Engineer: The target is a type II toxin-antitoxin system VapC family toxin from Treponema sp.: MNDIISNKTHRIALDTNFLVDLDITVSPRHEKVLSILNDLGKSKSEIFITEDALLEYIHVVTDAKRFPNPFSIKMALERIRYINNHPHFTILHSDQDDFEICMQWIQKYNLGRKRLTDTMMAATYFNNGITELWTANANDFEIFDCFDIKSTV

The starting binder is a nanobody, numbered sequentially along its chain: EVQLVESGGGLVQPGGSLRLSCAASGFRFMPRTVIHWVRRAPGKGEELVARLSPEDGDTYYADSVKGRFTISADISKNTAYLQMNSLRVEDTAVYYCARGRAVKTKMDTSYYIQHWGQGTLVTVSS

Predicted structure:
Amino acid sequence: MNDIISNKTHRIALDTNFLVDLDITVSPRHEKVLSILNDLGKSKSEIFITEDALLEYIHVVTDAKRFPNPFSIKMALERIRYINNHPHFTILHSDQDDFEICMQWIQKYNLGRKRLTDTMMAATYFNNGITELWTANANDFEIFDCFDIKSTV
Amino acid sequence: EVQLVESGGGLVQPGGSLRLSCAASGFRFMPRTVIHWVRRAPGKGEELVARLSPEDGDTYYADSVKGRFTISADISKNTAYLQMNSLRVEDTAVYYCARGRAVKTKMDTSYYIQHWGQGTLVTVSS
């Protein structure tokens, strides 16, 4: 009865770089993120990724300046379809009030143009109550003071 | 600032009716907004009384209130309601409106409460 109000499932948020490190096998963090994902699977955790994080993922993995053999757009979209069909992954869709929080945080913390995408991602996680965040850039999210930040570094 | 303000509580005789209102400010009720009415009776913990998901019209009612209470919302007025009919002494409680979000996974649906109101007292007594 009371579990209708309370959250019983362990819920994990991923930054874009987690998924990049998982799929770009030459990444120095690849083995660590693979191990983390395996442990999360054993604990039956629900794993969340925002739309903004997935768009950034596509941008990163298809970048020929970054990789000699980058993913094609088709390959990146196939990966997203796999995630969308996976029983323990959920793609979070942002709403208007998530965007309002994002704008408030940009103003409150005087964030610059390079922080816009990750702030929208963070606001979406926060406003959905998903505050355990795995990232290679822990310092970027400390400022919001509402996440349990787990480092992949 | 985000606020939820309940009103419409008071003293009523058994068998009577009350309509509680929950006015939102600082944000708009969206179709994905989940609206809860939760009550706390003296000496008891919190009980979920009703929940409304306006997007699909799904409702939940505690067994103790089914057939007597009706949850609704008017999104254009940014206000949620709880119509309470056939009131009983055991319905005496502080009633809270809460705004939340349904987080649906392939495994289950869980609910996250984003904001709580301050509550309105309902006393059912002769």

Analyst: Every structure and change in binding here is predicted, not measured.

Engineer: The first candidate has asparagine in place of Lys104, which grazes target Thr90. Is it predicted to bind weaker than the start, or stronger?

Analyst: Weaker, most likely. The model can't place it reliably, and that faint contact doesn't explain the loss.

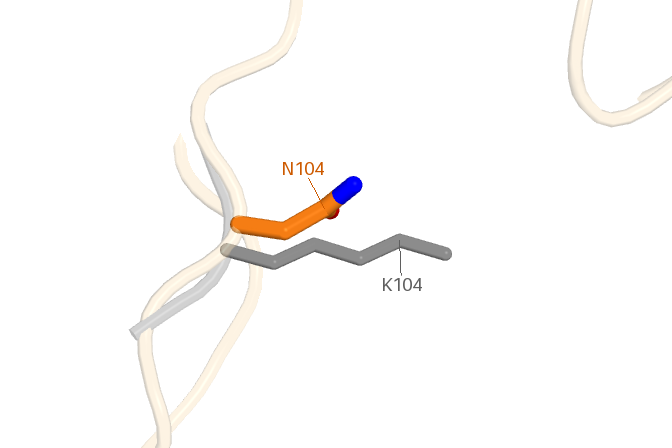
Asparagine (orange) in place of Lys104 (gray), with no target residue (otherwise blue) close enough to draw. In every panel, a dashed line is a polar contact in that particular model; only those that persist from model to model count as bonds in the text.

Engineer: Arg51 has no steady contact, while Lys106 hydrogen-bonds to the target backbone at Asn84, His86 and Phe89. With leucine in place of Arg51 and valine in place of Lys106, is binding tightened or loosened?

Analyst: Greatly loosened, by the look of the prediction, with no dependable structure. Valine can't donate those bonds, a plausible cause, though the leucine may contribute.

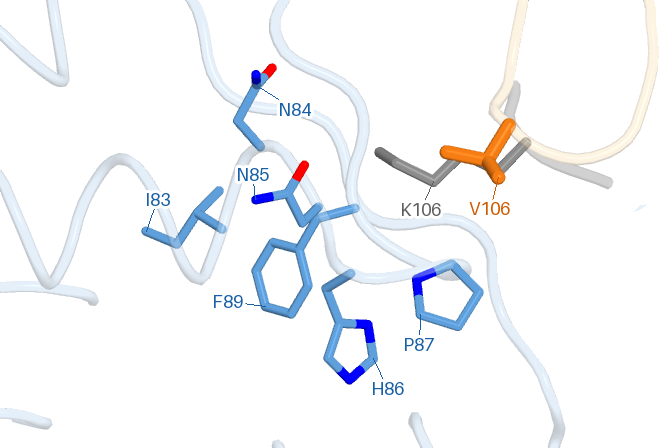
Valine in place of Lys106, beside target Asn84, His86 and Phe89.

Engineer: What's the verdict on glutamine in place of Lys106, plus isoleucine in place of Tyr112, which lies against target Asn127, Asn128 and Gly129?

Analyst: Unfavourable, with far weaker predicted binding and uncertain placement. Glutamine can hydrogen-bond but lacks the charge that attracts backbone carbonyls. Either swap could be responsible.

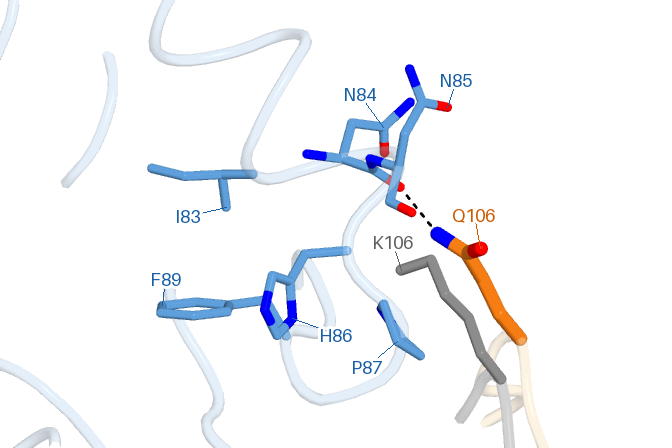
Glutamine in place of Lys106, beside target Asn84, His86 and Phe89.

Engineer: Val103 rests against target Arg11 and Phe48, and Tyr111 brushes target Ile5. What happens with aspartate in place of Val103 and phenylalanine in place of Tyr111?

Analyst: Predicted binding gets much weaker, and the contacts are unresolved. Burying a carboxylate against target Phe48 may be costly, though that swap isn't isolated.

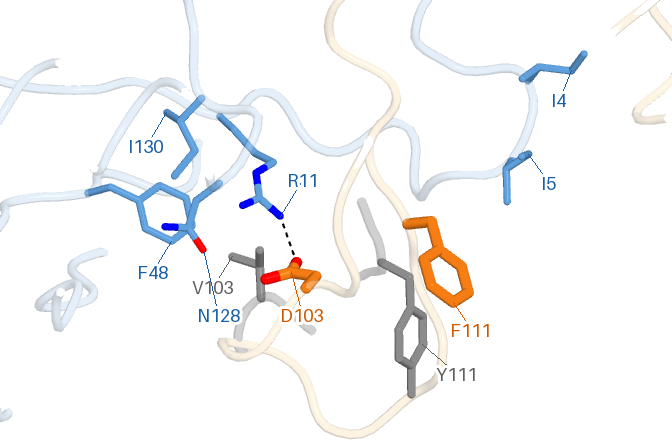
Aspartate in place of Val103 and phenylalanine in place of Tyr111, near target Ile5, Arg11 and Phe48.

Engineer: Briefly: lysine in place of Tyr112, beside target Asn127 to Gly129, and binding?

Analyst: Impairs it, the model says, without settling on an arrangement. That stretch may prefer a flat ring to a flexible, charged chain. The start remains the working design.

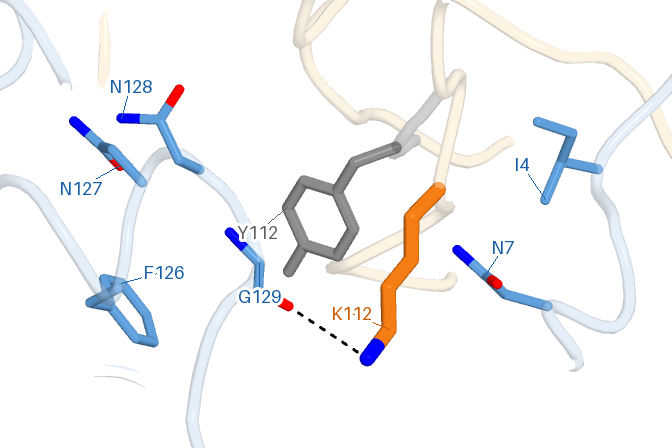
Lysine in place of Tyr112, near target Asn127, Asn128 and Gly129.

Engineer: Thr105 sits against target Glu46 and Phe48. Is a candidate with serine in place of Thr105 and histidine in place of Tyr112 expected to bind weaker or stronger?

Analyst: Stronger, most likely, so both enter the working design. Ser105 keeps those contacts and hydrogen-bonds to target Glu46, while His112 covers the same residues as tyrosine. The backbones of Val103 and Lys106 gain bonds to target Arg11 and Thr90, respectively, though Asp108 loses its bond to target Thr9. Together, the swaps may seat this loop, CDR3, more closely.

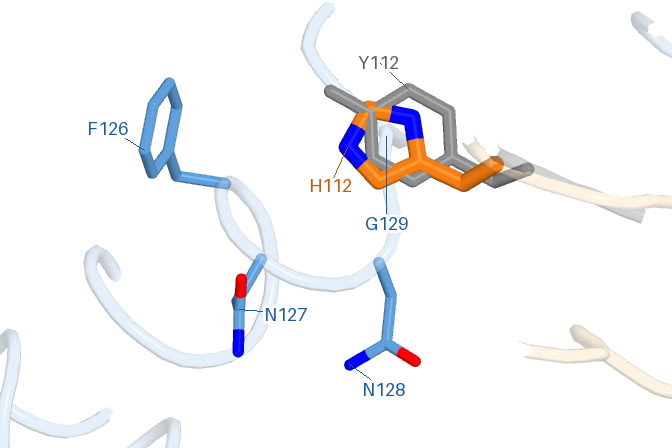
Histidine in place of Tyr112, near target Asn127, Asn128 and Gly129.

Engineer: Take valine in place of Ser105, the partner of target Glu46, and glutamate in place of Thr109, which skims target Arg11. Is binding tightened or loosened?

Analyst: Sharply loosened in the prediction, with no clear docking. Valine has no hydroxyl for target Glu46, which may matter, as may the added charge.

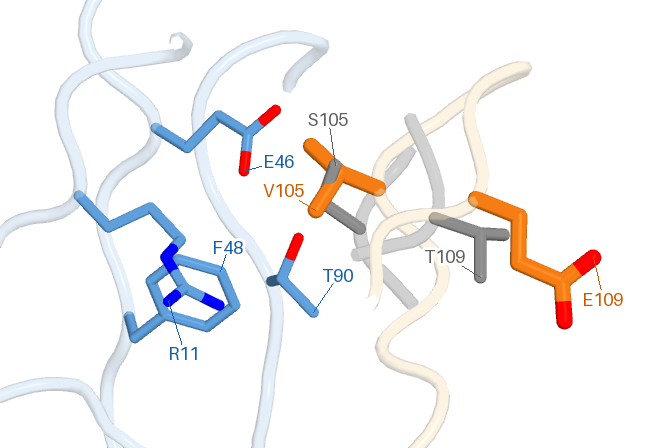
Valine in place of Ser105 and glutamate in place of Thr109, near target Arg11, Glu46 and Phe48.

Engineer: What's the verdict on glutamine in place of both Ser105 and Lys106, which bond to the target's Glu46 and backbone?

Analyst: Unfavourable: expected binding is far weaker, and the geometry is uncertain. Losing Lys106 is again a suspect, although glutamine might also crowd position 105.

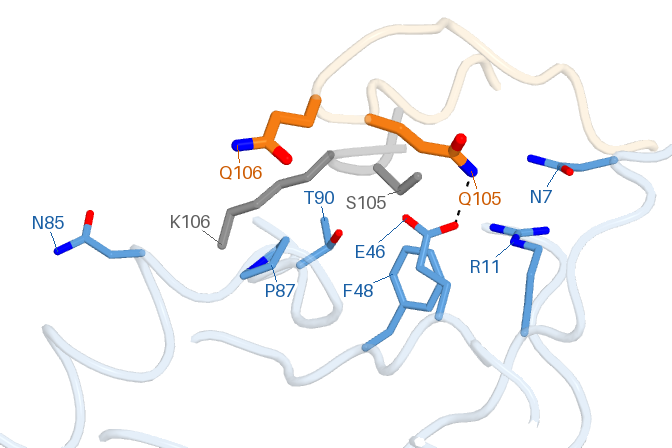
Glutamine in place of Ser105 and Lys106, near target Glu46, Phe48 and Pro87.

Engineer: Val103 now touches target Phe48 and Asn128, while Ser110 touches target Asn7 and hydrogen-bonds to target Arg11. What happens with tyrosine in place of Val103 and tryptophan in place of Ser110?

Analyst: Computed binding gets much weaker. There's no trustworthy structure, but one or both large rings may not fit where small side chains sat.

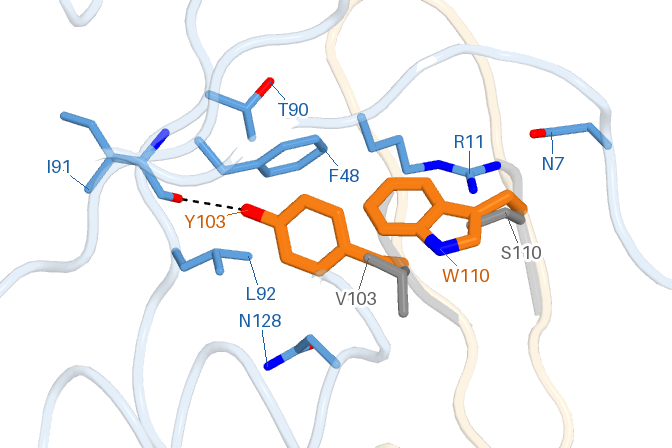
Tyrosine in place of Val103 and tryptophan in place of Ser110, near target Asn7, Arg11 and Phe48.

Engineer: Thr33, in CDR1, has no lasting contact, and Asp108 bonds through its backbone to target Arg11. Briefly: tyrosine in place of Thr33, arginine in place of Asp108, and binding?

Analyst: Improves it, as modelled, and both join the working design. Tyr33 hydrogen-bonds to target Asp97, which also gains a salt bridge from binder Arg32. Arg108 bonds to target Thr9 and pairs with target Glu46, despite the like charge of target Arg11 nearby. Some packing against target Ile5 and Asn7 goes, but better pairing with the acidic residues seems to outweigh that.

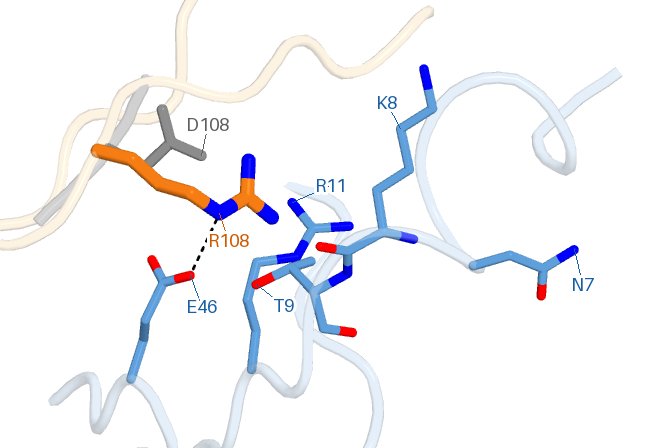
Arginine in place of Asp108, near target Thr9, Arg11 and Glu46.

Engineer: With isoleucine in place of Tyr33 and glycine in place of Arg108, those partners of target Asp97 and Glu46, is binding tightened or loosened?

Analyst: Loosened, by the look of the model. Both new residues scarcely reach those acids, and binder Arg32 loses its salt bridge. New contacts elsewhere, including binder Arg101 with target Asp97, apparently don't compensate.

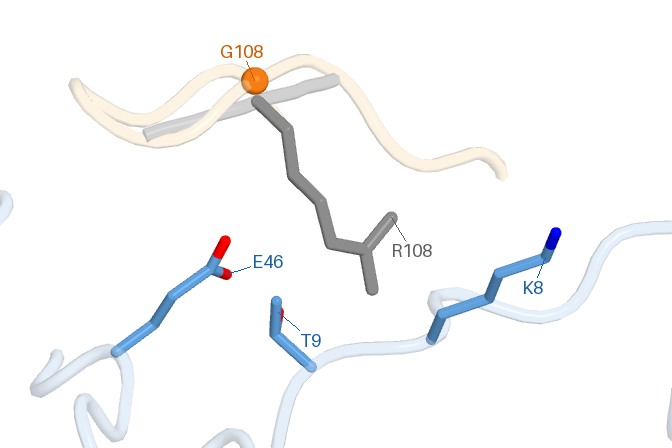
Glycine in place of Arg108, near target Lys8, Thr9 and Glu46.

Engineer: What's the verdict on just asparagine in place of Arg108, which holds target Thr9 and Glu46?

Analyst: Neutral. Predicted binding is about unchanged, and Arg108 stays. Asn108 only brushes those residues, so the salt bridge looks dispensable, perhaps offset by repulsion from target Arg11. The earlier gain may owe more to Tyr33, or to removing Asp108.

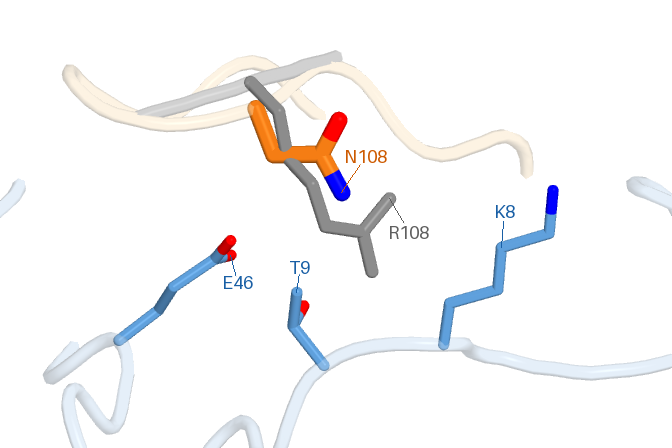
Asparagine in place of Arg108, near target Lys8, Thr9 and Glu46.

Engineer: Gln114 hydrogen-bonds to both the backbone and side chain of target Asn127. What happens if we go with glycine in place of Gln114?

Analyst: Predicted binding gets far weaker. Glycine makes no stable contact, so those bonds probably matter, though extra backbone flexibility could also hurt.

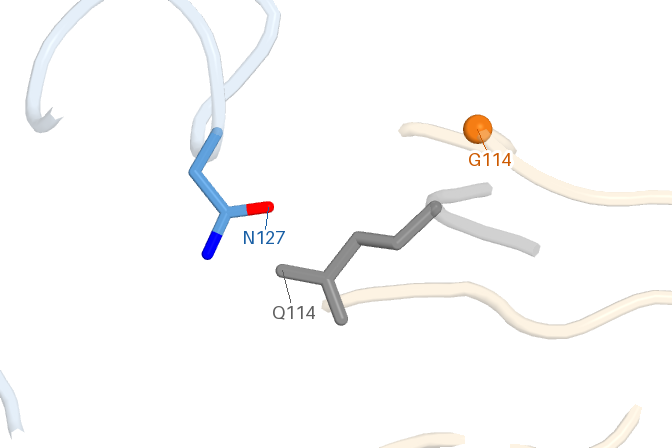
Glycine in place of Gln114, beside target Asn127.

Engineer: Tyr33 bonds to target Asp97, and binder Arg99 forms a salt bridge with it. Briefly: histidine in place of Tyr33, asparagine in place of Arg99, and binding?

Analyst: Impairs it, in the prediction. His33 hardly reaches that aspartate, Asn99 has no steady partner, and bonds to target Asn128 and the Asn127 backbone go too. The shorter side chains probably can't span the gap, though their effects aren't separated.

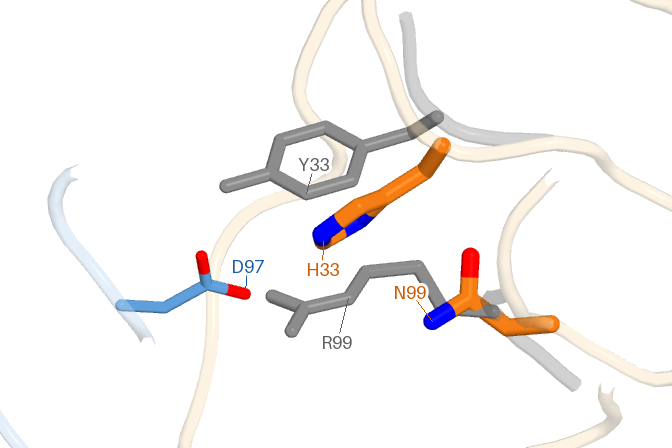
Histidine in place of Tyr33 and asparagine in place of Arg99, near target Asp97.

Engineer: Arg101 forms salt bridges with target Asp95 and Asp98 and bonds to target Asn128, while Lys106 grips the target backbone. Is a candidate with tyrosine in place of Arg101 and isoleucine in place of Lys106 predicted to bind weaker than the working design, or stronger?

Analyst: Far weaker, most likely, with no reliable placement. Each swap removes a well-partnered positive charge, so either could explain it.

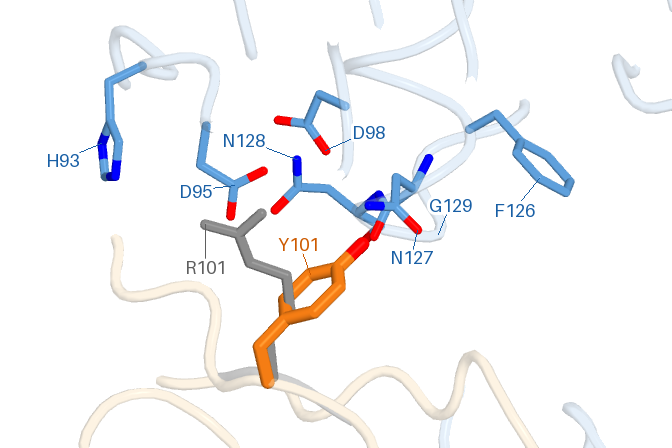
Tyrosine in place of Arg101, laid onto the earlier design's pose near target Asp95, Asp98 and Asn128.

Engineer: Pro54, in CDR2, has no consistent target contact. With leucine in place of Pro54, is binding tightened or loosened?

Analyst: Tightened, by the look of the prediction, so the working design takes it. Leu54 has no consistent contact either, so the contacts don't explain the gain.

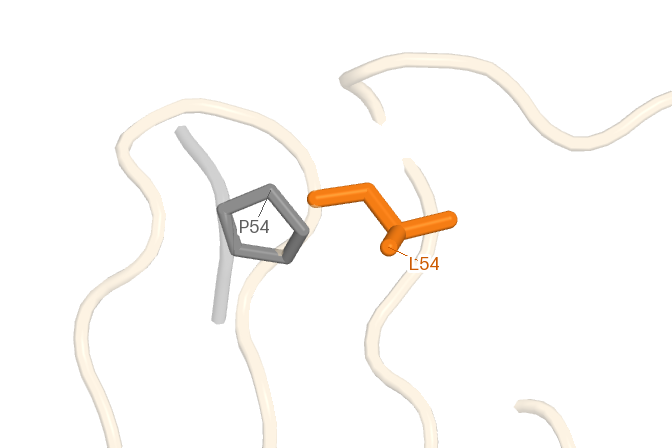
Leucine in place of Pro54, with no target residue close enough to draw.

Engineer: Ser105 still meets target Glu46 and Phe48, and Tyr111 grazes target Ile4. What's the verdict on arginine in place of Ser105 and methionine in place of Tyr111?

Analyst: Unfavourable, with much weaker computed binding and no settled structure. Arginine could complement the glutamate's charge but may be too bulky here. Methionine's share is unknown.

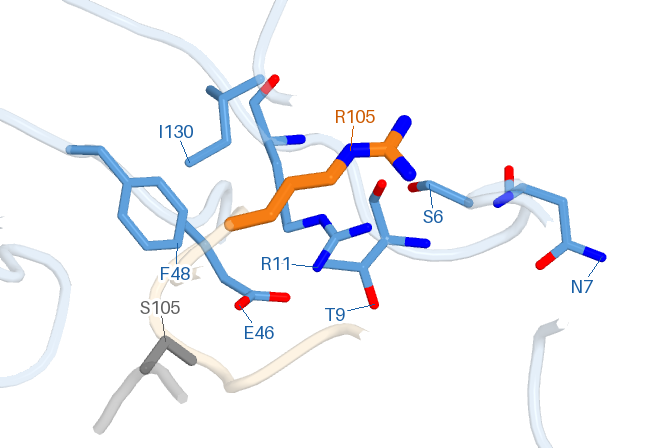
Arginine in place of Ser105, laid onto the earlier design's pose near target Arg11, Glu46 and Phe48.

Engineer: Which design ranks highest?

Analyst: The one carrying Tyr33, Leu54, Ser105, Arg108 and His112, predicted to bind far better than the start: EVQLVESGGGLVQPGGSLRLSCAASGFRFMPRYVIHWVRRAPGKGEELVARLSLEDGDTYYADSVKGRFTISADISKNTAYLQMNSLRVEDTAVYYCARGRAVKSKMRTSYHIQHWGQGTLVTVSS

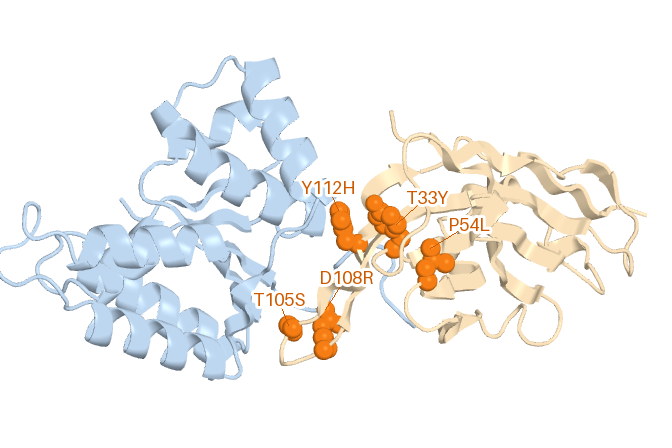
The final complex, target pale blue and binder pale orange, with side chains that differ from the start as orange spheres.

Engineer: What does this target want from a binder?

Analyst: The predictions favour an interface carried mostly by CDR3: lysine at 106 for the target backbone around His86, arginine at 101 for target Asp95 and Asp98, and glutamine at 114 for target Asn127. Of those three, only Gln114 is isolated by a single swap. In CDR1, Arg32 and Tyr33 bring charge and a hydrogen bond to target Asp97.

They also favour compact valine at 103 and serine at 105 against target Phe48, a ring at 112 and, for unclear reasons, leucine at 54. Position 108 accepts arginine or asparagine. They argue against replacing Lys106, stripping Gln114, putting lysine at 112, shortening the partners of target Asp97, or adding bulk or charge at 103 and 105, though much of that rests on paired swaps.